Student: The target is the DUF503 domain-containing protein from Alkalibaculum, possibly just one domain of it: MVALICQVEMRIQDATTLKEKRSVVKSIIERTKKKHFISIIESDFQDFWQKSQLSFAFCSLNLKDADKKLNNILDYIESNPYIEVYDIQREEVHL

The starting minibinder is: NPSADPNSPESLEDRRAIVARARELAEELIAENRAEGLSAEEIAKNLRRLRRGIFAEVKELIKAQPGLRAAIEDILPLFRGPLKLVAQ

Predicted starting complex, target first:
């Protein structure tokens, strides 16, 4: 069994208010959670208009399946036209 | 510290090389994917994955030379235009 914890940092394009930024981030979190059934939160930069950090985690049977799921989640997040991901960190735990 | 200064001669030379390589990779990917007949959606997905890999490599380089963090700002526009065109 392996667990992945991933952090992405992203820009929210063309956001000029905190309200606009929060709307985009909330939509990404809710849609990604619903699509992939993972734990996902905004973990930093809550008070920044044009950037956000999302953190998410999930379990898999092995690293190969975990990597495939991670790439699918990242593809889904990055397909959003309102954001650009510019940094990704990951940690894995084997039990 | 010159390695932390994004505008030092050393950092500017390395930034330009990183950006030139990123541009080359993006252009090659688009040409190859179009020649293979991939859809706009498939090309956009592959471009985003390439960008992801490039930023992972830049992040490793930033550890030794923090001034290279500015290359991220130079690389983002390289993908922004093609992703808009491919998405149309």
């Amino acid at each position: 069994m392996v667990a992945l914890i991933c952090q992405v940092e992203m820009r929210i394009q063309d956001a000029t208010t905190l309200k606009e930024k929060r709307s985009v981030v909330k939509s990404i979190i809710e849609r990604t959670k619903k699509k992939h059934f993972i734990s996902i939160i905004e973990s930093d930069f809550q008070d920044f208009w044009q950037k956000s950090q999302l953190s998410f985690a999930f379990c898999s049977l092995n690293l190969k399946d975990a990597d495939k799921k991670l790439n699918n989640i990242l593809d889904y997040i990055e397909s959003n036209p309102y954001i650009e991901v510019y940094d990704i960190q990951r940690e894995e735990v084997h039990l | 510290n010159p390695s932390a200064d994004p505008n030092s001669p050393e950092s500017l030379e390395d930034r330009r090389a990183i950006v030139a390589r990123a541009r080359e990779l993006a252009e090659e990917l688009i040409a190859e994917n179009r020649a293979e007949g991939l859809s706009a959606e498939e090309i956009a997905k592959n471009l985003r994955r390439l960008r992801r890999g490039i930023f992972a490599e830049v992040k490793e380089l930033i550890k030794a030379q923090p001034g290279l963090r500015a290359a991220i700002e130079d690389i983002l526009p390289l993908f922004r235009g093609p992703l808009k065109l491919v998405a149309q």

Tutor: All structures and binding effects here are inferred by computation, not observed in experiments.

Student: What does Arg51Lys/Phe55Arg do to the starting binder?

Tutor: It is predicted to bind far worse. Both positions lie in the binder's second helix. Arg51 forms a salt bridge with target Glu78, whereas Lys51 pairs with target Glu84. Arg55 takes over Glu78, still touches the target's Tyr86, and meets Val85, hydrogen bonding to its backbone. Burying a charge where phenylalanine sat may be costly, but either change could be responsible. The starting design remains the template.

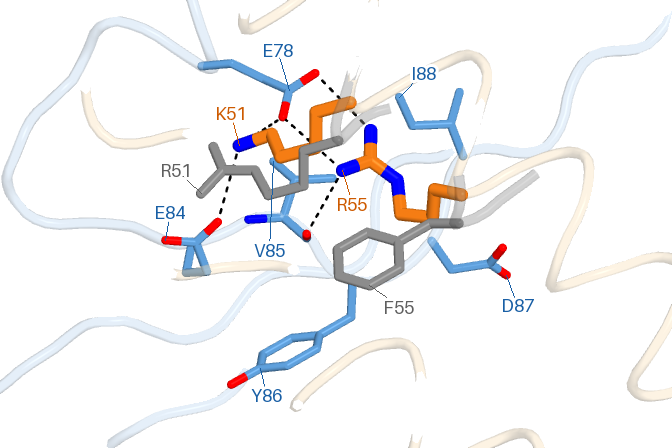
Arg51Lys/Phe55Arg near target Glu78, Glu84, Val85 and Tyr86, with old side chains gray, new ones orange and target residues blue. Only one of the repeated predictions is pictured each time, with dashes for its possible hydrogen bonds; the text goes by what most predictions agree on, which may be fewer bonds.

Student: And Arg51Lys/Arg52Asp?

Tutor: The predicted effect is strongly negative. In the template, binder Arg52 bridges to the target's Asp75 and Glu78, hydrogen bonds to Asn71, and lies against Leu74 and Ile88. The candidate cannot be placed reliably on the target. Aspartate would plausibly be repelled by those acids, though Lys51 may contribute too.

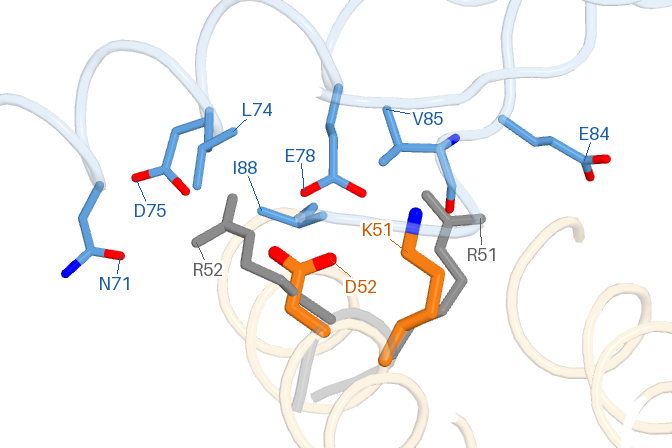
Arg51Lys/Arg52Asp laid onto the template's pose, near target Asn71, Asp75 and Glu78.

Student: What about Arg80Ile, in the binder's third helix?

Tutor: That is computed to be highly unfavorable. Ile80 still touches target Glu84 but cannot replace arginine's salt bridge, and binder Leu76 loses its contact with that glutamate. This part of the target seems to need a charged partner.

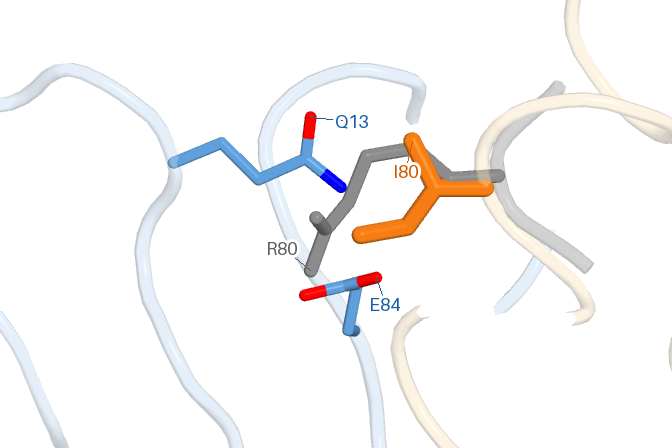
Arg80Ile beside target Gln13 and Glu84.

Student: How does Asp14Thr/Phe55Leu fare?

Tutor: This candidate is predicted to bind better and becomes the template. Position 14, in the binder's first helix, has no stable contact with the target before or after. Leu55 rests against target Tyr86, as phenylalanine did. A smaller hydrophobic side chain may fit there more comfortably, but the contacts don't reveal which change helps.

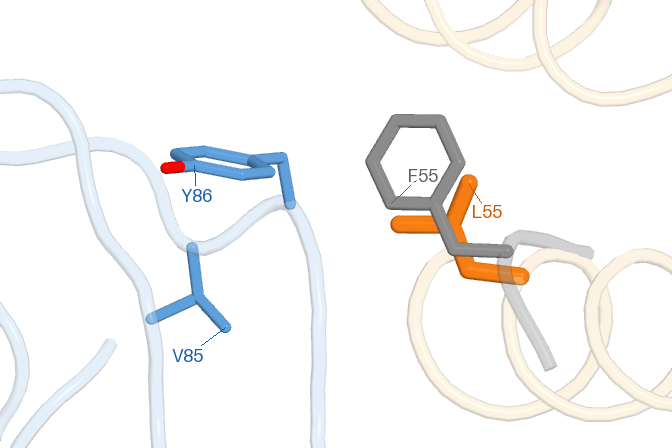
Phe55Leu beside target Val85 and Tyr86.

Student: Next is Leu76Lys.

Tutor: Its predicted effect is negative, and large. Leu76, in the binder's third helix, lies against target Glu84. Lysine might seem a natural partner for an acid, yet no dependable binding arrangement emerges. Perhaps leucine's nonpolar bulk is what counts, or the nearby target Arg11 repels the new charge.

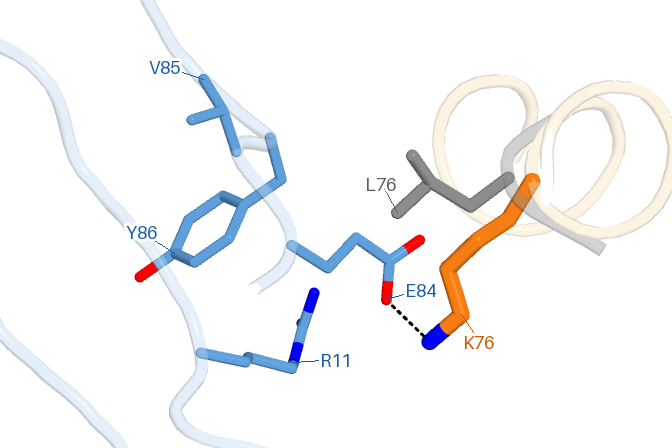
Leu76Lys among target Arg11, Glu84, Val85 and Tyr86.

Student: What happens with Arg52His?

Tutor: Binding is predicted to be much worse. The template's Arg52 links target Asp75 and Glu78 while touching Leu74 and Ile88; with histidine, the binder's position becomes uncertain. Histidine is shorter and mostly uncharged, so it probably cannot span those acids. This change comes alone, which shows how much the prediction depends on that arginine.

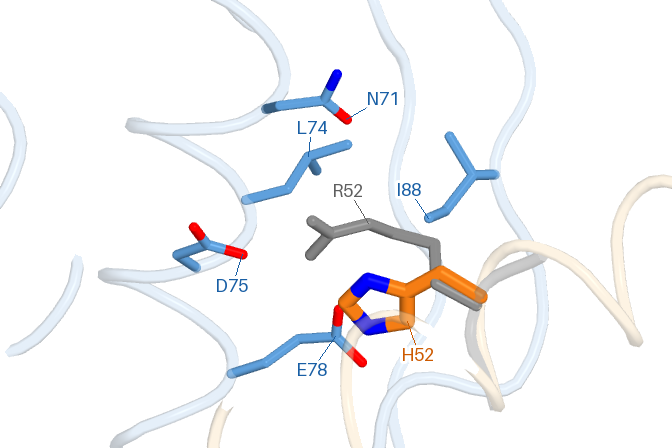
Arg52His laid onto the template's pose, near target Leu74, Asp75, Glu78 and Ile88.

Student: And Lys45Met/Arg48Lys, earlier in the second helix?

Tutor: The pair is computed to be unfavorable. Met45 keeps lysine's contact with target Asp75 and adds Ser79, but carries no charge. Lys48 still touches target Glu78 and hydrogen bonds to its backbone, while losing arginine's contact with Ser79. Elsewhere, binder Arg51 gains a bridge to target Glu84, binder Leu76 reaches target Tyr86, and binder Arg80 no longer sits close to the like-charged target Arg11. Losing positive charge beside Asp75 may outweigh these gains.

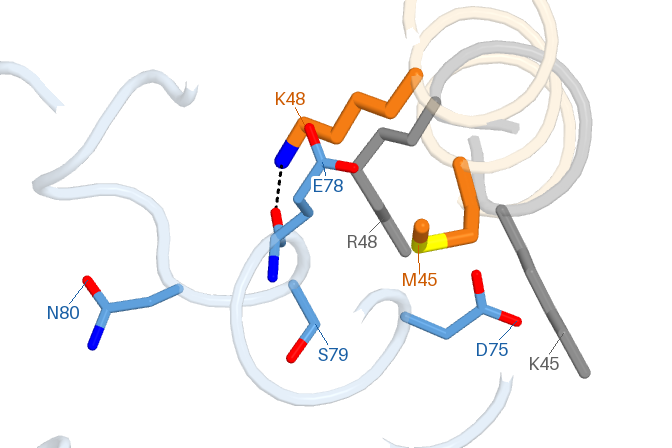
Lys45Met/Arg48Lys near target Asp75, Glu78 and Ser79.

Student: What is the outcome for Arg48Gln/Arg52His?

Tutor: Strongly unfavorable, as computed. Binder Arg48 normally leans on target Glu78 and Ser79, while Arg52 bridges Asp75 and Glu78. Without them, the prediction settles on no trustworthy placement. His52 does that by itself, so we learn little about Gln48.

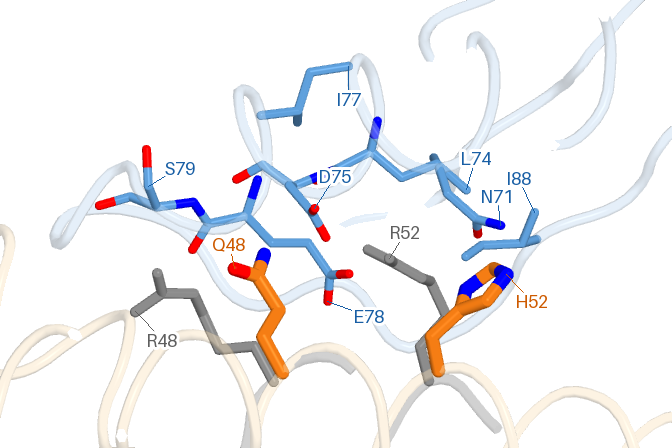
Arg48Gln/Arg52His laid onto the template's pose, near target Asp75, Glu78 and Ser79.

Student: How about Arg51Asn/Glu73Arg?

Tutor: It is predicted to bind far worse, and how it would dock is unclear. The template pairs Arg51 with target Glu78, and Glu73, in its third helix, with target Arg11. Asparagine removes the charge from the first pair, and arginine would set positive against positive in the second. Either could explain the loss.

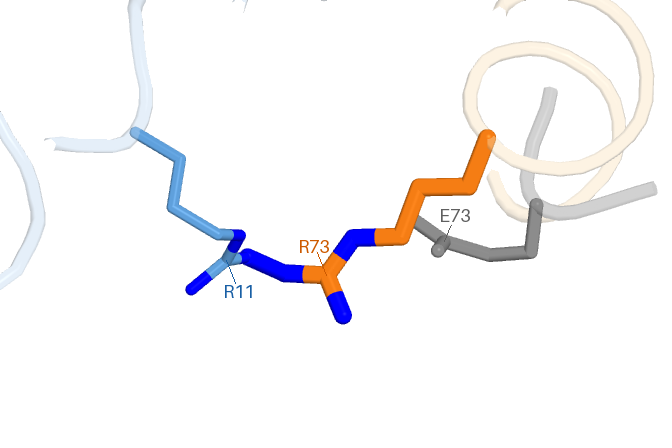
Glu73Arg beside target Arg11.

Student: What does Pro82Phe do?

Tutor: The predicted effect is positive, and this candidate is the new template. Neither residue at this third-helix position makes lasting contact with the target, although binder Arg80 is no longer close to target Arg11. Proline lacks the backbone hydrogen that helices use for bonding, so replacing it may steady the helix carrying Arg80. That is only an inference.

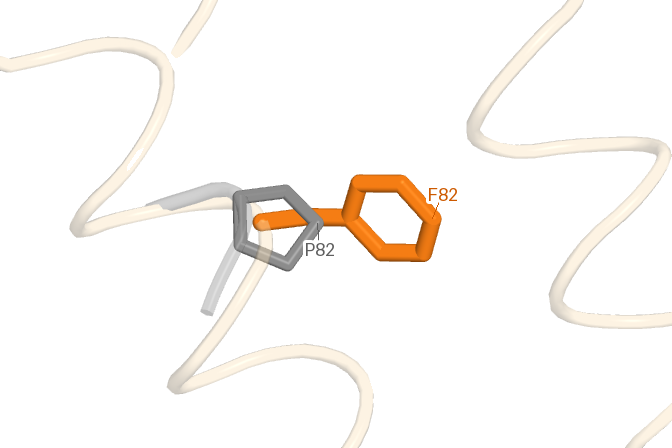
Pro82Phe, with no target residue close enough to be drawn.

Student: And Arg49Met/Lys59Glu?

Tutor: That combination is computed to be very unfavorable. In the template's second helix, Arg49 bridges to target Asp75, while Lys59 bridges to target Asp87 and hydrogen bonds to the backbone of Ile88. The candidate has no reliable bound position. Methionine removes one attraction and glutamate probably turns the other into repulsion, but their shares are unknown.

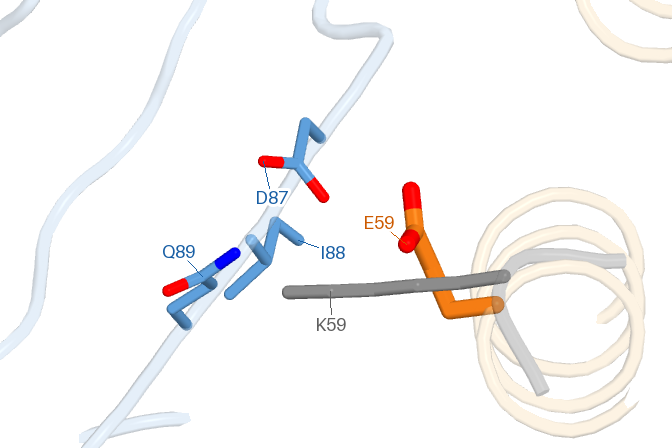
Lys59Glu near target Asp87, Ile88 and Gln89.

Student: What about Arg49Lys?

Tutor: It is predicted to bind worse, despite keeping the charge. Lys49 makes no steady contact where arginine bridged to target Asp75. The binder's neighboring residues rearrange: Arg48 picks up Asp75, while Arg52 loses its bridge to it and settles against target Glu78. Arginine's longer reach and broad charged tip seem to keep this network in order.

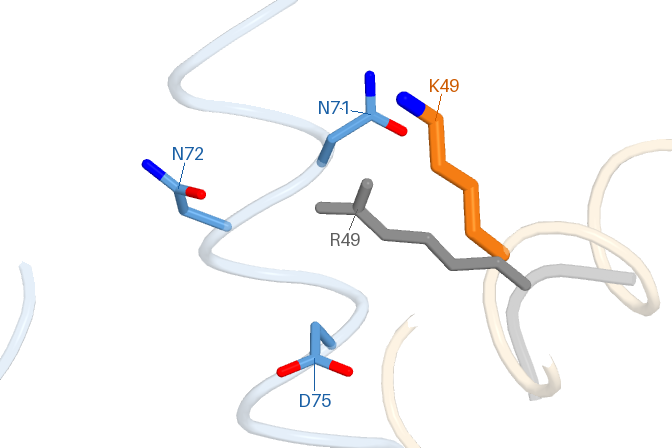
Arg49Lys near target Asn71, Asn72 and Asp75.

Student: How does Arg51Tyr/Arg80Asn turn out?

Tutor: The predicted effect is heavily negative. The changes remove the binder's charged partners for target Glu78 at position 51 and Glu84 at position 80, and the complex can no longer be modelled with confidence. Neither replacement can form a salt bridge. This fits the result for Ile80, without telling us what Tyr51 does alone.

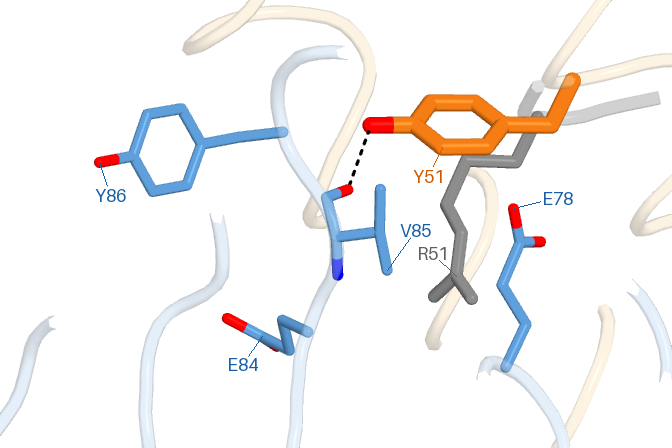
Arg51Tyr near target Glu78, Glu84, Val85 and Tyr86.

Student: And Arg48Tyr/Lys59Asn?

Tutor: Much worse binding is predicted. Tyr48 retains the contact with target Glu78 but not Ser79. Asn59 hydrogen bonds to target Asp87, giving up lysine's salt bridge and its bond to the Ile88 backbone. Both changes remove positive charge facing an acidic surface, which may be the common problem.

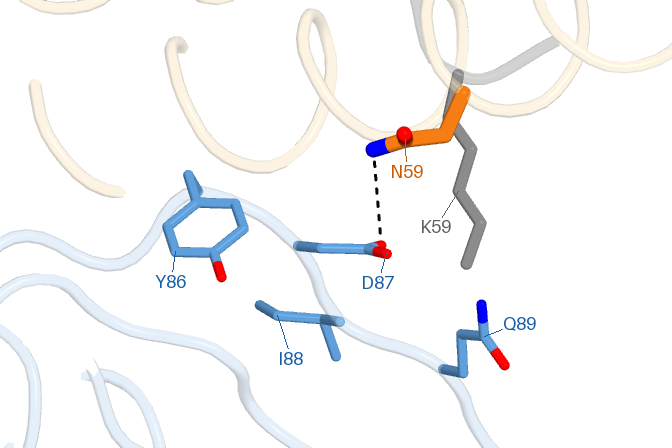
Lys59Asn near target Tyr86, Asp87, Ile88 and Gln89.

Student: What comes of Lys59Arg/Glu73Met?

Tutor: It is computed to be unfavorable. Arg59 keeps the bridge to target Asp87 and touches Gln89, but loses the bond to the Ile88 backbone. Met73 touches target Arg11 without pairing with its charge. Binder Arg48 gains a hydrogen bond to the backbone of target Glu78, while binder Arg80 moves near target Arg11 again. The lost interactions or that repulsion could account for the decline.

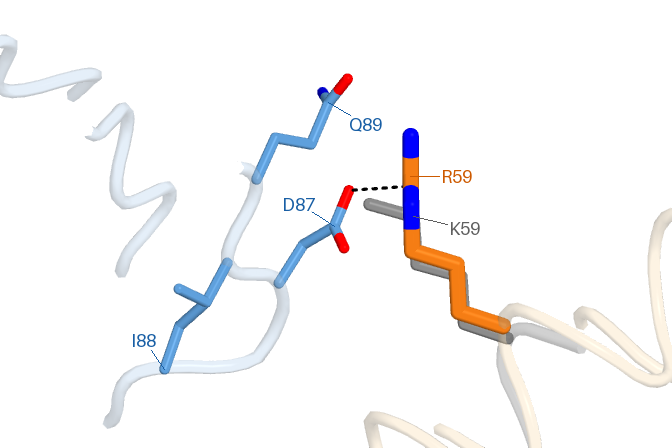
Lys59Arg near target Asp87, Ile88 and Gln89.

Student: Does Ser3Ala matter?

Tutor: The predicted effect is about neutral, so the template stays. Position 3 lies in a loop at the binder's start, and neither serine nor alanine engages the target steadily.

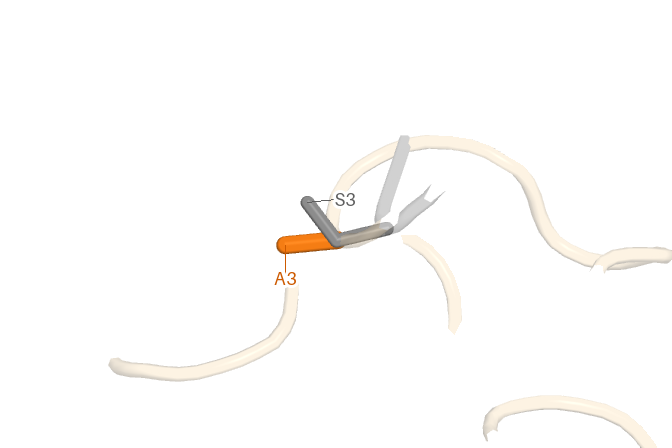
Ser3Ala, with no target residue near enough to be drawn.

Student: What about Leu61Lys/Glu73Asp?

Tutor: This candidate is predicted to bind better and takes over as the template. Position 61, in the binder's second helix, has no persistent target contact either way. Asp73 preserves the salt bridge to target Arg11, and binder Ile72 now rests against target Tyr86. The shorter acid might draw the third helix closer, though Lys61 could also be behind the gain.

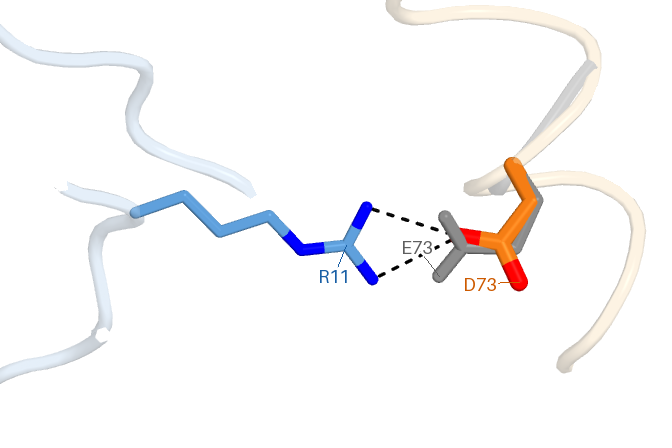
Glu73Asp beside target Arg11.

Student: And Lys45Arg/Arg80His?

Tutor: The predicted effect is negative. Arg45 touches target Asp75 but lacks the salt bridge that Lys45 makes in this template. His80 only grazes target Glu84, where arginine formed a bridge, and binder Ile72 loses target Tyr86. The weakened charge pairing is a likely cause, though neither change can be singled out.

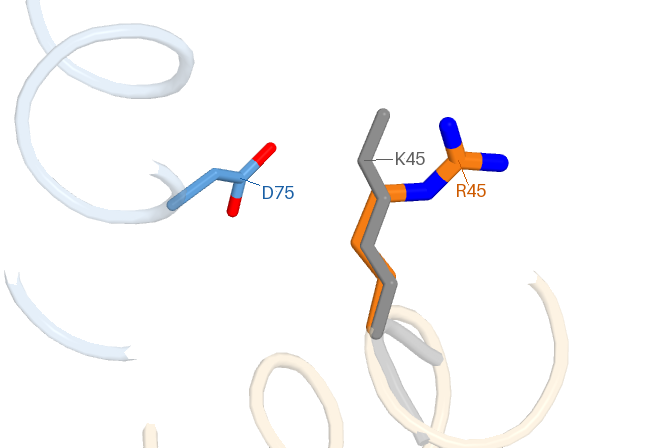
Lys45Arg beside target Asp75.

Student: Which design is best overall?

Tutor: The one carrying Asp14Thr/Phe55Leu/Leu61Lys/Glu73Asp/Pro82Phe. It is predicted to bind far better than the start, with a confidently modelled interface: NPSADPNSPESLETRRAIVARARELAEELIAENRAEGLSAEEIAKNLRRLRRGILAEVKEKIKAQPGLRAAIDDILPLFRGFLKLVAQ

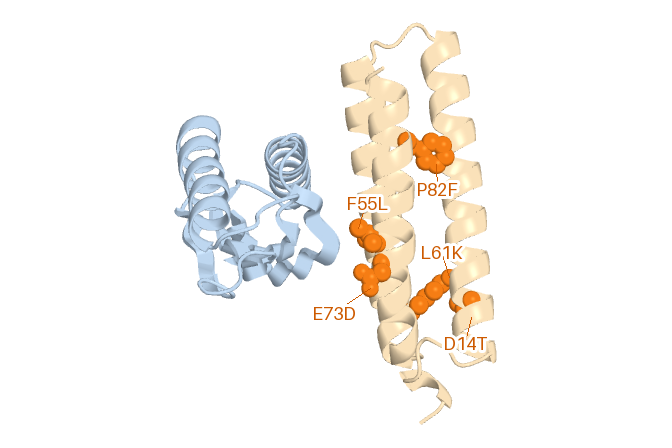
The final complex, with the target pale blue, the binder pale orange and the side chains that differ from the start as orange spheres.

Student: So what does this target want from a binder?

Tutor: The predictions favor positive side chains facing its acids. On the binder's second helix, Lys45 and Arg49 pair with target Asp75, Arg51 with Glu78, and Arg52 with both, while Arg48 lies against Glu78 and Ser79. Lys59 holds target Asp87 and the Ile88 backbone. On the third helix, Arg80 pairs with target Glu84, and an acid at 73, aspartate in the best design, answers target Arg11. Single changes support arginine at 49, 52 and 80; evidence for the other charges comes from paired changes.

Between the charges, the predictions favor nonpolar side chains: binder Leu55 and Ile72 against target Tyr86, and binder Leu76 against target Arg11 and Glu84. Positions outside the interface also deserve attention, as Pro82Phe suggests.

They argue against neutralizing or reversing the paired charges, putting a charge at 76 and perhaps 55, and treating lysine and arginine as interchangeable. The improved candidates all keep the charge pairs and adjust the residues within or around them.